Student: The target is a type II toxin-antitoxin system HicB family antitoxin from Acidobacteriota.

Target sequence: MKNHVFNIVVEEDEHEDGRPAFRAYCPALESMGAATWGDTREEAIKHIGEVLHIIVDELSEEGKEIPPDALISSTRSSAVSVSV

Starting nanobody sequence: QVQLQESGGGLVQAGGSLRLSCAASGRISNFLLMGWYRQAPGKERELVATIYKLGRTNYADSVRGRFTIARDNAKNTVYLQMNSLNPEDTAVYYCNARGSDRSLPGLADYWGQGTQVTVSS

Tutor: The structures and binding effects are all computed, not measured, and may be mistaken.

Student: Numbering each chain sequentially, is the effect on affinity positive, negative or null with asparagine in place of the binder's Lys53 and leucine in place of Ser103?

Tutor: Strongly negative, by prediction. Lys53 rests against target Met32 and makes a backbone hydrogen bond to target Glu58, while Ser103 touches target Glu16. The variant has no reliable bound structure, and neither change can be blamed separately.

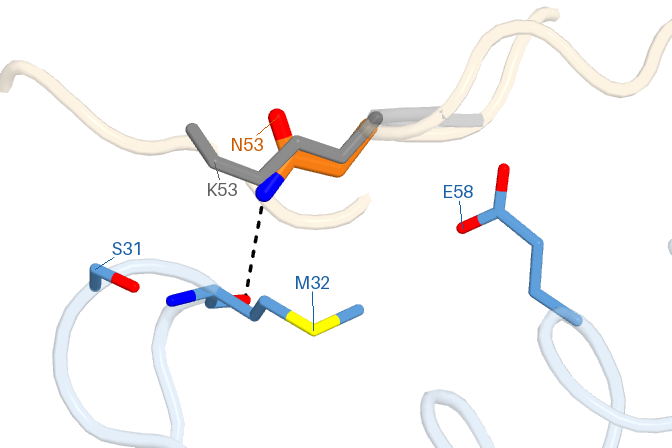
Asparagine (orange) in place of Lys53 (gray), with target Ser31, Met32 and Glu58 in blue. Dashes in these pictures mark polar contacts in a single prediction; the text follows the consensus of the predictions, so the two can differ.

Student: Were the binder to carry isoleucine in place of Leu104, how would it fare against the baseline, our best design so far?

Tutor: Likely on par, so Leu104 stays. Both isomers only graze target His15 and Trp37, which may explain the tolerance.

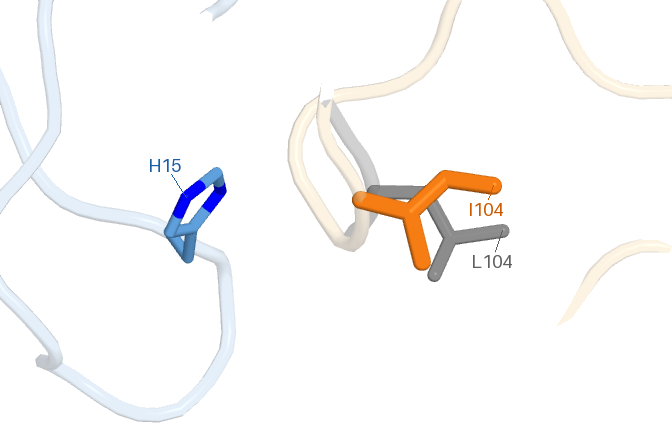
Isoleucine in place of Leu104, near target His15.

Student: How should a design with methionine in place of Pro105 rank?

Tutor: Above the baseline in predicted binding, so it is carried forward. Proline touches target His15 and Gly38. Methionine keeps those, reaches target Ala21, Trp37 and Asp39, and adds a backbone hydrogen bond to target His47. Its long, flexible side chain probably covers this strand surface better, although contacts also shift elsewhere.

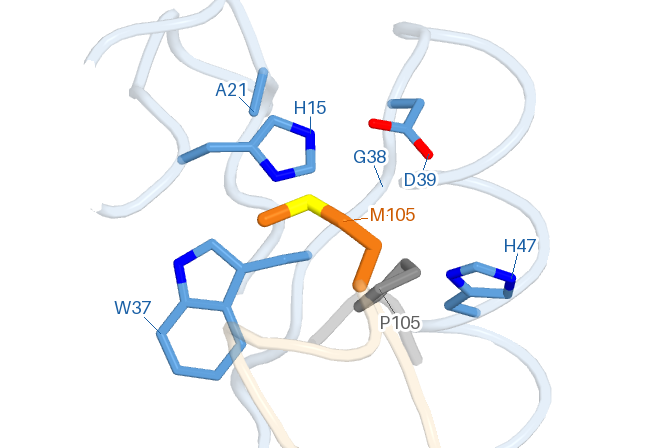
Methionine in place of Pro105, among target His15, Ala21, Trp37 and His47.

Student: Does arginine in place of Lys53, with arginine in place of Met105, improve complementarity?

Tutor: No, predicted binding worsens sharply, and the binder cannot be placed with confidence. Lys53 lies against target Met32, and Met105 against target Ala21 and Trp37. Bulky charged groups may suit these nonpolar partners poorly, but the two effects cannot be separated.

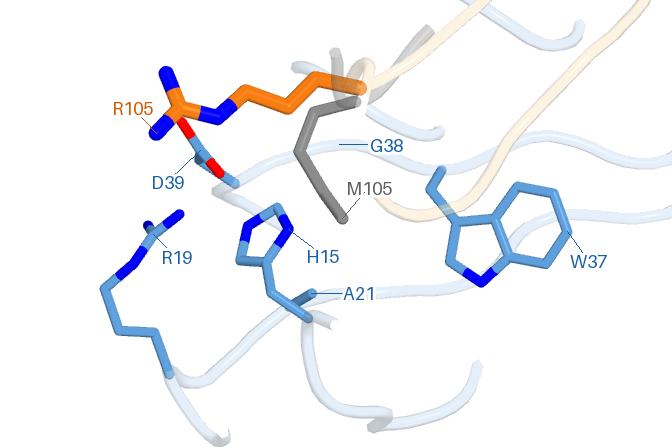
Arginine in place of Met105, near target His15, Arg19, Ala21 and Trp37.

Student: What is the effect on affinity of tryptophan in place of Leu107?

Tutor: It is predicted to be strongly negative. Leucine fits against Glu50 and Val51 on a target helix. The larger indole ring may lack room, though there is no dependable pose to confirm that.

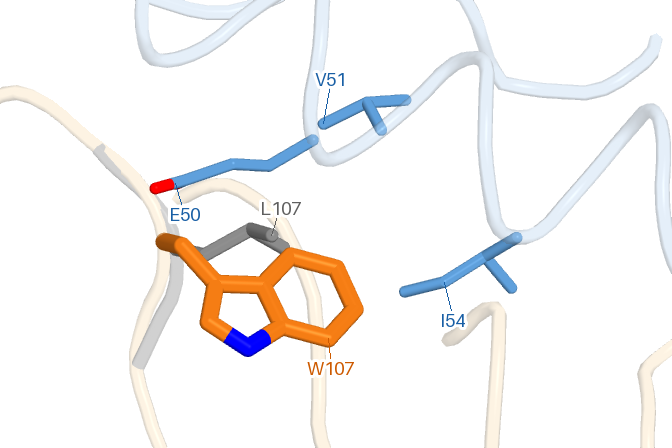
Tryptophan in place of Leu107, beside target Glu50, Val51 and Ile54.

Student: How would the binder fare with alanine in place of Arg56 and arginine in place of Ser103?

Tutor: Likely better, and this becomes the baseline. Alanine gives up Arg56's hydrogen bonds to target Asp57 and Glu58 and its salt bridge to target Glu61, retaining only contact with target Glu62. Meanwhile, Arg103 forms a salt bridge with target Glu16, which serine hardly reaches. Either change, or both, could supply the gain.

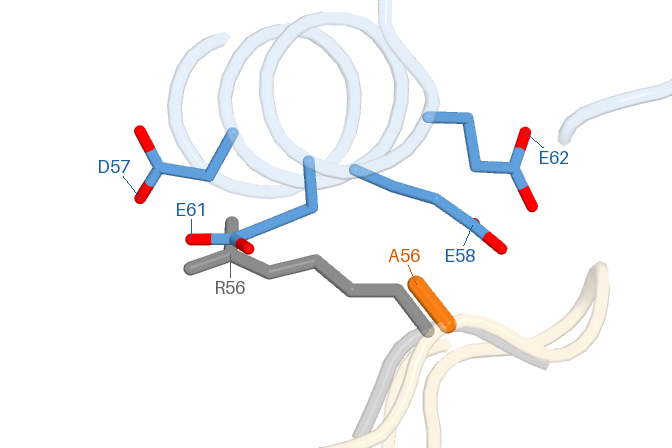
Alanine in place of Arg56, near target Asp57, Glu58, Glu61 and Glu62.

Student: Where would you rank glutamate in place of Leu33, arginine in place of Ser100 and glutamine in place of Met105, together?

Tutor: Far below the baseline in predicted binding, with no trustworthy pose. Leu33 touches target Ile54, Ser100 hydrogen-bonds to target Ala35 and Thr36, and Met105 covers target Trp37. Added charge, bulk or polarity could upset any of these contacts.

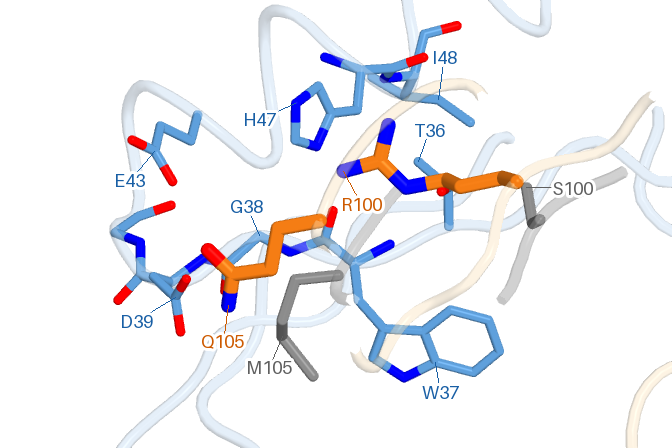
Arginine in place of Ser100 and glutamine in place of Met105, overlaid on the baseline pose near target Thr36, Trp37 and His47.

Student: Does leucine in place of Thr57 improve the fit?

Tutor: No, modelled binding is about unchanged, and the baseline stands. Threonine has no lasting target contact, and leucine merely brushes target Glu61. The salt bridge from binder Arg103 to target Glu16 disappears without evident cost, suggesting it is dispensable.

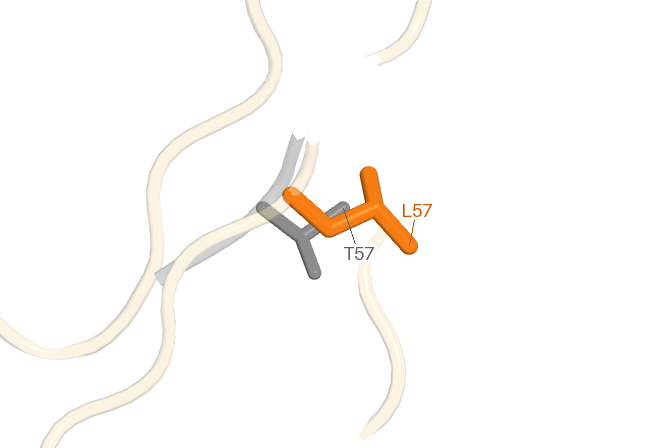
Leucine in place of Thr57, with no target residue close enough to draw.

Student: How is affinity affected by isoleucine in place of Leu33 plus lysine in place of Tyr52?

Tutor: The predicted effect is roughly null, so neither is kept. Position 33 still touches target Ile54. Lysine loses tyrosine's packing against target Ile54 and Asp57, but keeps target Glu58 and forms a salt bridge with target Glu61. That pairing, with new backbone hydrogen bonds to Glu58, may offset the loss.

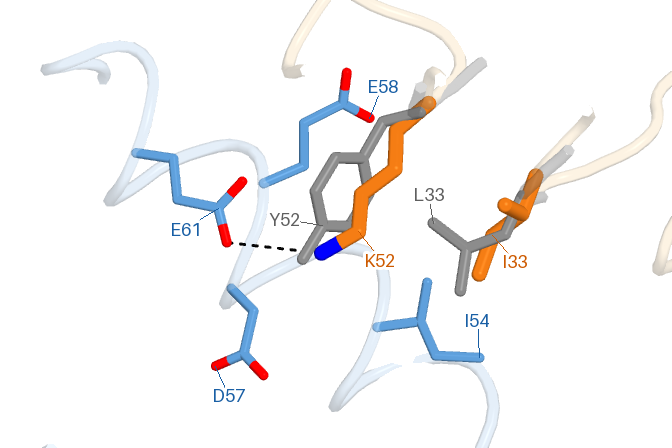
Lysine in place of Tyr52 and isoleucine in place of Leu33, near target Ile54, Glu58 and Glu61.

Student: How would lysine in place of Tyr52 fare alongside proline in place of Ser100?

Tutor: Likely worse than the baseline. Lysine makes the same trade as before. Proline lies against target Ala35, Thr36 and Trp37 but loses serine's hydrogen bonds, having no hydroxyl or backbone NH. Binder Leu107 also loses contact with target Glu50.

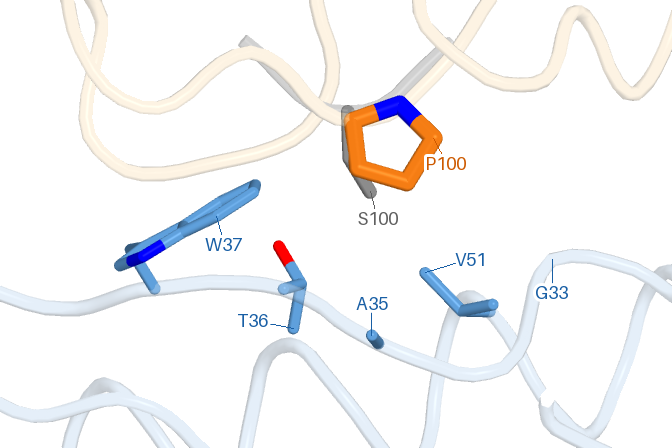
Proline in place of Ser100, beside target Ala35, Thr36 and Trp37.

Student: How does a design rank with isoleucine in place of Leu33, lysine in place of Tyr52 and proline in place of Ser100?

Tutor: Below the baseline, by prediction. The first two changes are neutral together, so proline appears responsible in this setting. Again, serine's hydrogen bonds vanish, as does Leu107's contact with target Glu50.

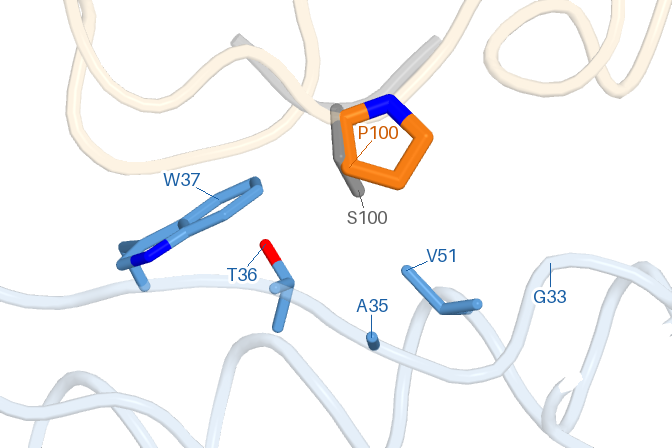
Proline in place of Ser100, with target Ala35, Thr36, Trp37 and Val51.

Student: Does complementarity improve with isoleucine in place of Leu33, lysine in place of Tyr52 and phenylalanine in place of Asp101?

Tutor: No, computed binding worsens greatly. Comparison with the neutral pair points to Phe101, yet both it and aspartate only skim target Trp37, so its own contacts don't explain the drop. The effect may be indirect: binder Ser100 loses its packing against target Trp37, and binder Leu32 loses target Gly33.

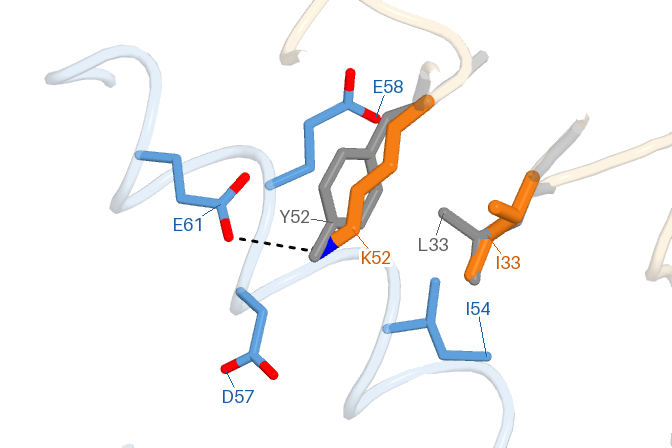
Lysine in place of Tyr52 and isoleucine in place of Leu33, beside target Ile54, Asp57, Glu58 and Glu61.

Student: What is the combined effect of leucine in place of Thr57, tyrosine in place of Arg98 and proline in place of Ser100?

Tutor: Positive for predicted affinity, and all three enter the baseline. Tyr98 settles against target Ile54, which arginine scarcely touches. Pro100 trades serine's hydrogen bonds for packing along target Ala35 to Trp37, and binder Gly106 gains a backbone hydrogen bond to target Thr36. Leu57 remains peripheral. An aromatic ring on isoleucine is a plausible gain, but no design isolates it, and proline's value may depend on its neighbours.

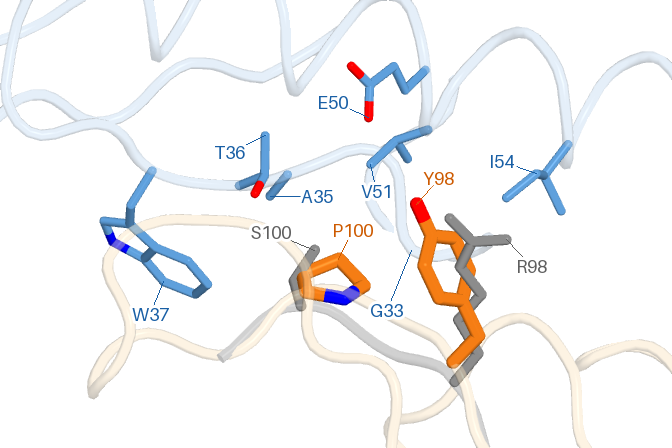
Proline in place of Ser100 and tyrosine in place of Arg98, near target Thr36, Trp37 and Ile54.

Student: Were the binder to carry phenylalanine in place of Leu32 and isoleucine in place of Gly106, how would it fare?

Tutor: Likely far worse, and no convincing complex emerges. Leu32 nestles against target Val51 and Ile54, while Gly106's backbone bonds to target Thr36. Both changes add bulk where space may be tight.

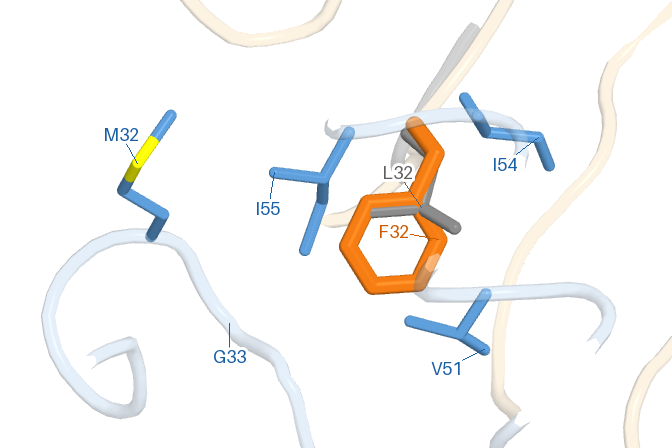
Phenylalanine in place of Leu32, near target Val51, Ile54 and Ile55.

Student: How should we rank a design with alanine in place of Gly55, isoleucine in place of Gly106 and arginine in place of Leu107?

Tutor: Far below the baseline in expected binding, with its placement uncertain. Gly55 and Gly106 make backbone hydrogen bonds to target Glu58 and Thr36 respectively, and Leu107 touches target His47 and Glu50. Larger side chains might obstruct these close approaches. Ile106 is shared with the previous design, but never appears alone.

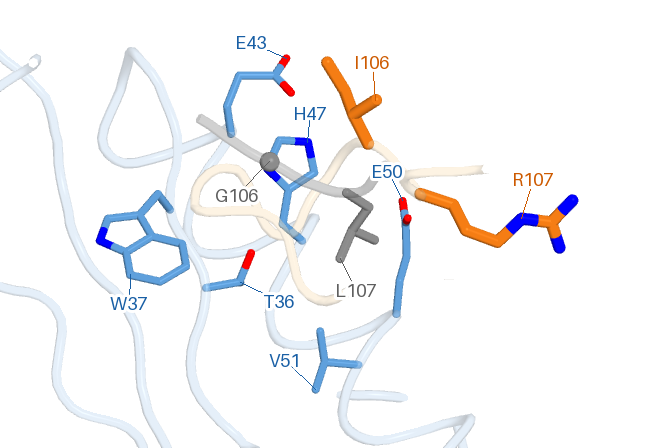
Arginine in place of Leu107 and isoleucine in place of Gly106, overlaid on the baseline pose near target Thr36, His47 and Glu50.

Student: Does asparagine in place of Pro100 improve complementarity?

Tutor: No, predicted binding becomes much worse. Asparagine restores hydrogen bonds to target Ala35 and Thr36, but proline's packing against Ala35 goes, along with binder Gly106's bond to Thr36. Hydrogen bonds at position 100 evidently aren't enough; in this baseline, proline's rigidity may hold the loop in a useful shape.

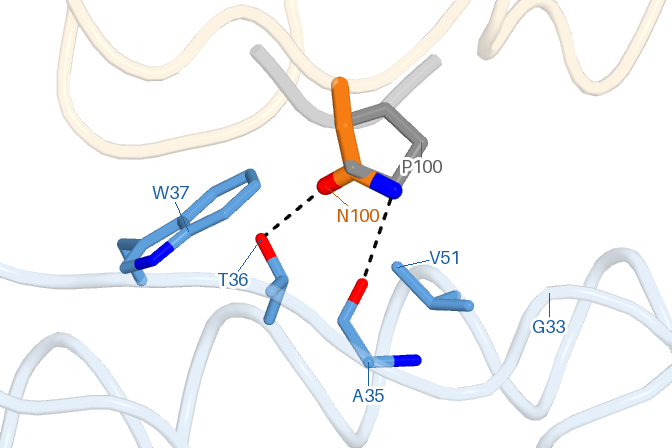
Asparagine in place of Pro100, beside target Ala35, Thr36 and Trp37.

Student: Is valine in place of Tyr52 positive, negative or null for affinity?

Tutor: Strongly negative, as modelled. Tyrosine spans target Ile54, Asp57, Glu58 and Glu61, whereas valine reaches only Glu58. Binder Leu54 and Gly55 also lose their backbone hydrogen bonds to that glutamate. Since lysine is tolerated in an earlier design, reach may matter more than the ring itself.

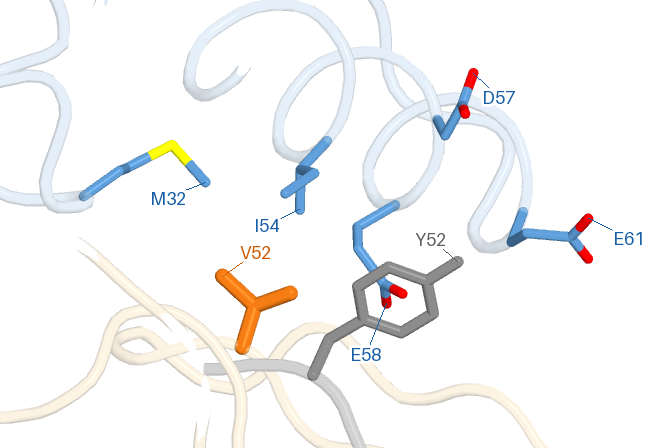
Valine in place of Tyr52, near target Ile54, Asp57, Glu58 and Glu61.

Student: How would the binder fare with isoleucine in place of Leu33, valine in place of Pro100 and tyrosine in place of Asp101?

Tutor: Likely far worse. Position 33 nearly loses target Ile54, position 100 loses target Ala35, and position 101 gives up its faint contact with target Trp37. Binder Tyr52, Lys53 and Met105 shed contacts too, and no single change can be held responsible.

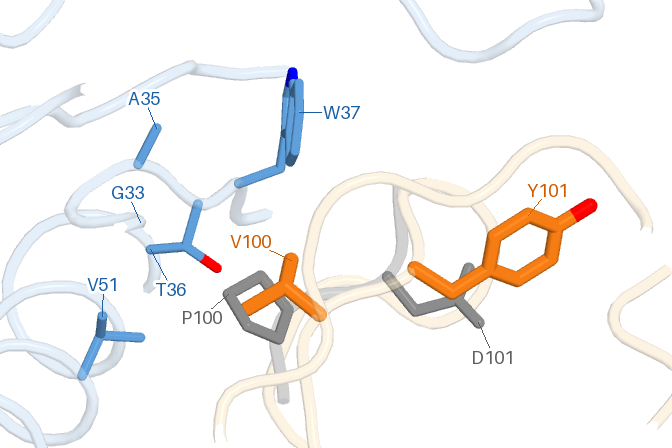
Valine in place of Pro100 and tyrosine in place of Asp101, near target Ala35, Thr36 and Trp37.

Student: Which design comes out best overall?

Tutor: The one carrying Ala56, Leu57, Tyr98, Pro100, Arg103 and Met105. It is predicted to bind far better than the start, with a confidently modelled interface.

Final sequence: QVQLQESGGGLVQAGGSLRLSCAASGRISNFLLMGWYRQAPGKERELVATIYKLGALNYADSVRGRFTIARDNAKNTVYLQMNSLNPEDTAVYYCNAYGPDRRLMGLADYWGQGTQVTVSS

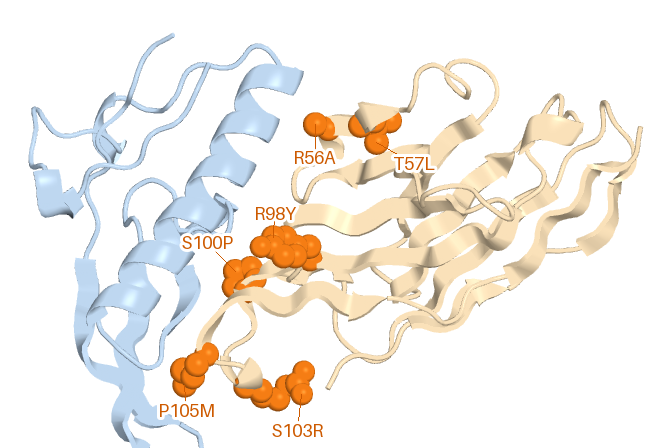
The final complex, with the target pale blue, the binder pale orange and side chains that differ from the start as orange spheres.

Student: What does this target want from a binder?

Tutor: Along the target helix, the predictions favor nonpolar or aromatic packing around Ile54, supplied by binder Leu32, Leu33 and Tyr98. They also favor a long side chain at binder position 52, backbone hydrogen bonds from positions 54 to 56 to target Glu58, and leucine at 107.

On the target strands around Trp37, they favor methionine at binder position 105, with Gly106 and, in the final combination, Pro100. Binder Arg102 pairs with target Asp13, though it is never varied.

They argue against tryptophan at 107, valine at 52, asparagine at 100 and phenylalanine at 101. Less certainly, because those changes come in groups, they disfavor bulk at 32 or 106 and polar or charged side chains at 33 or 105. Although the site is acidic, an extra salt bridge does not guarantee better predicted binding.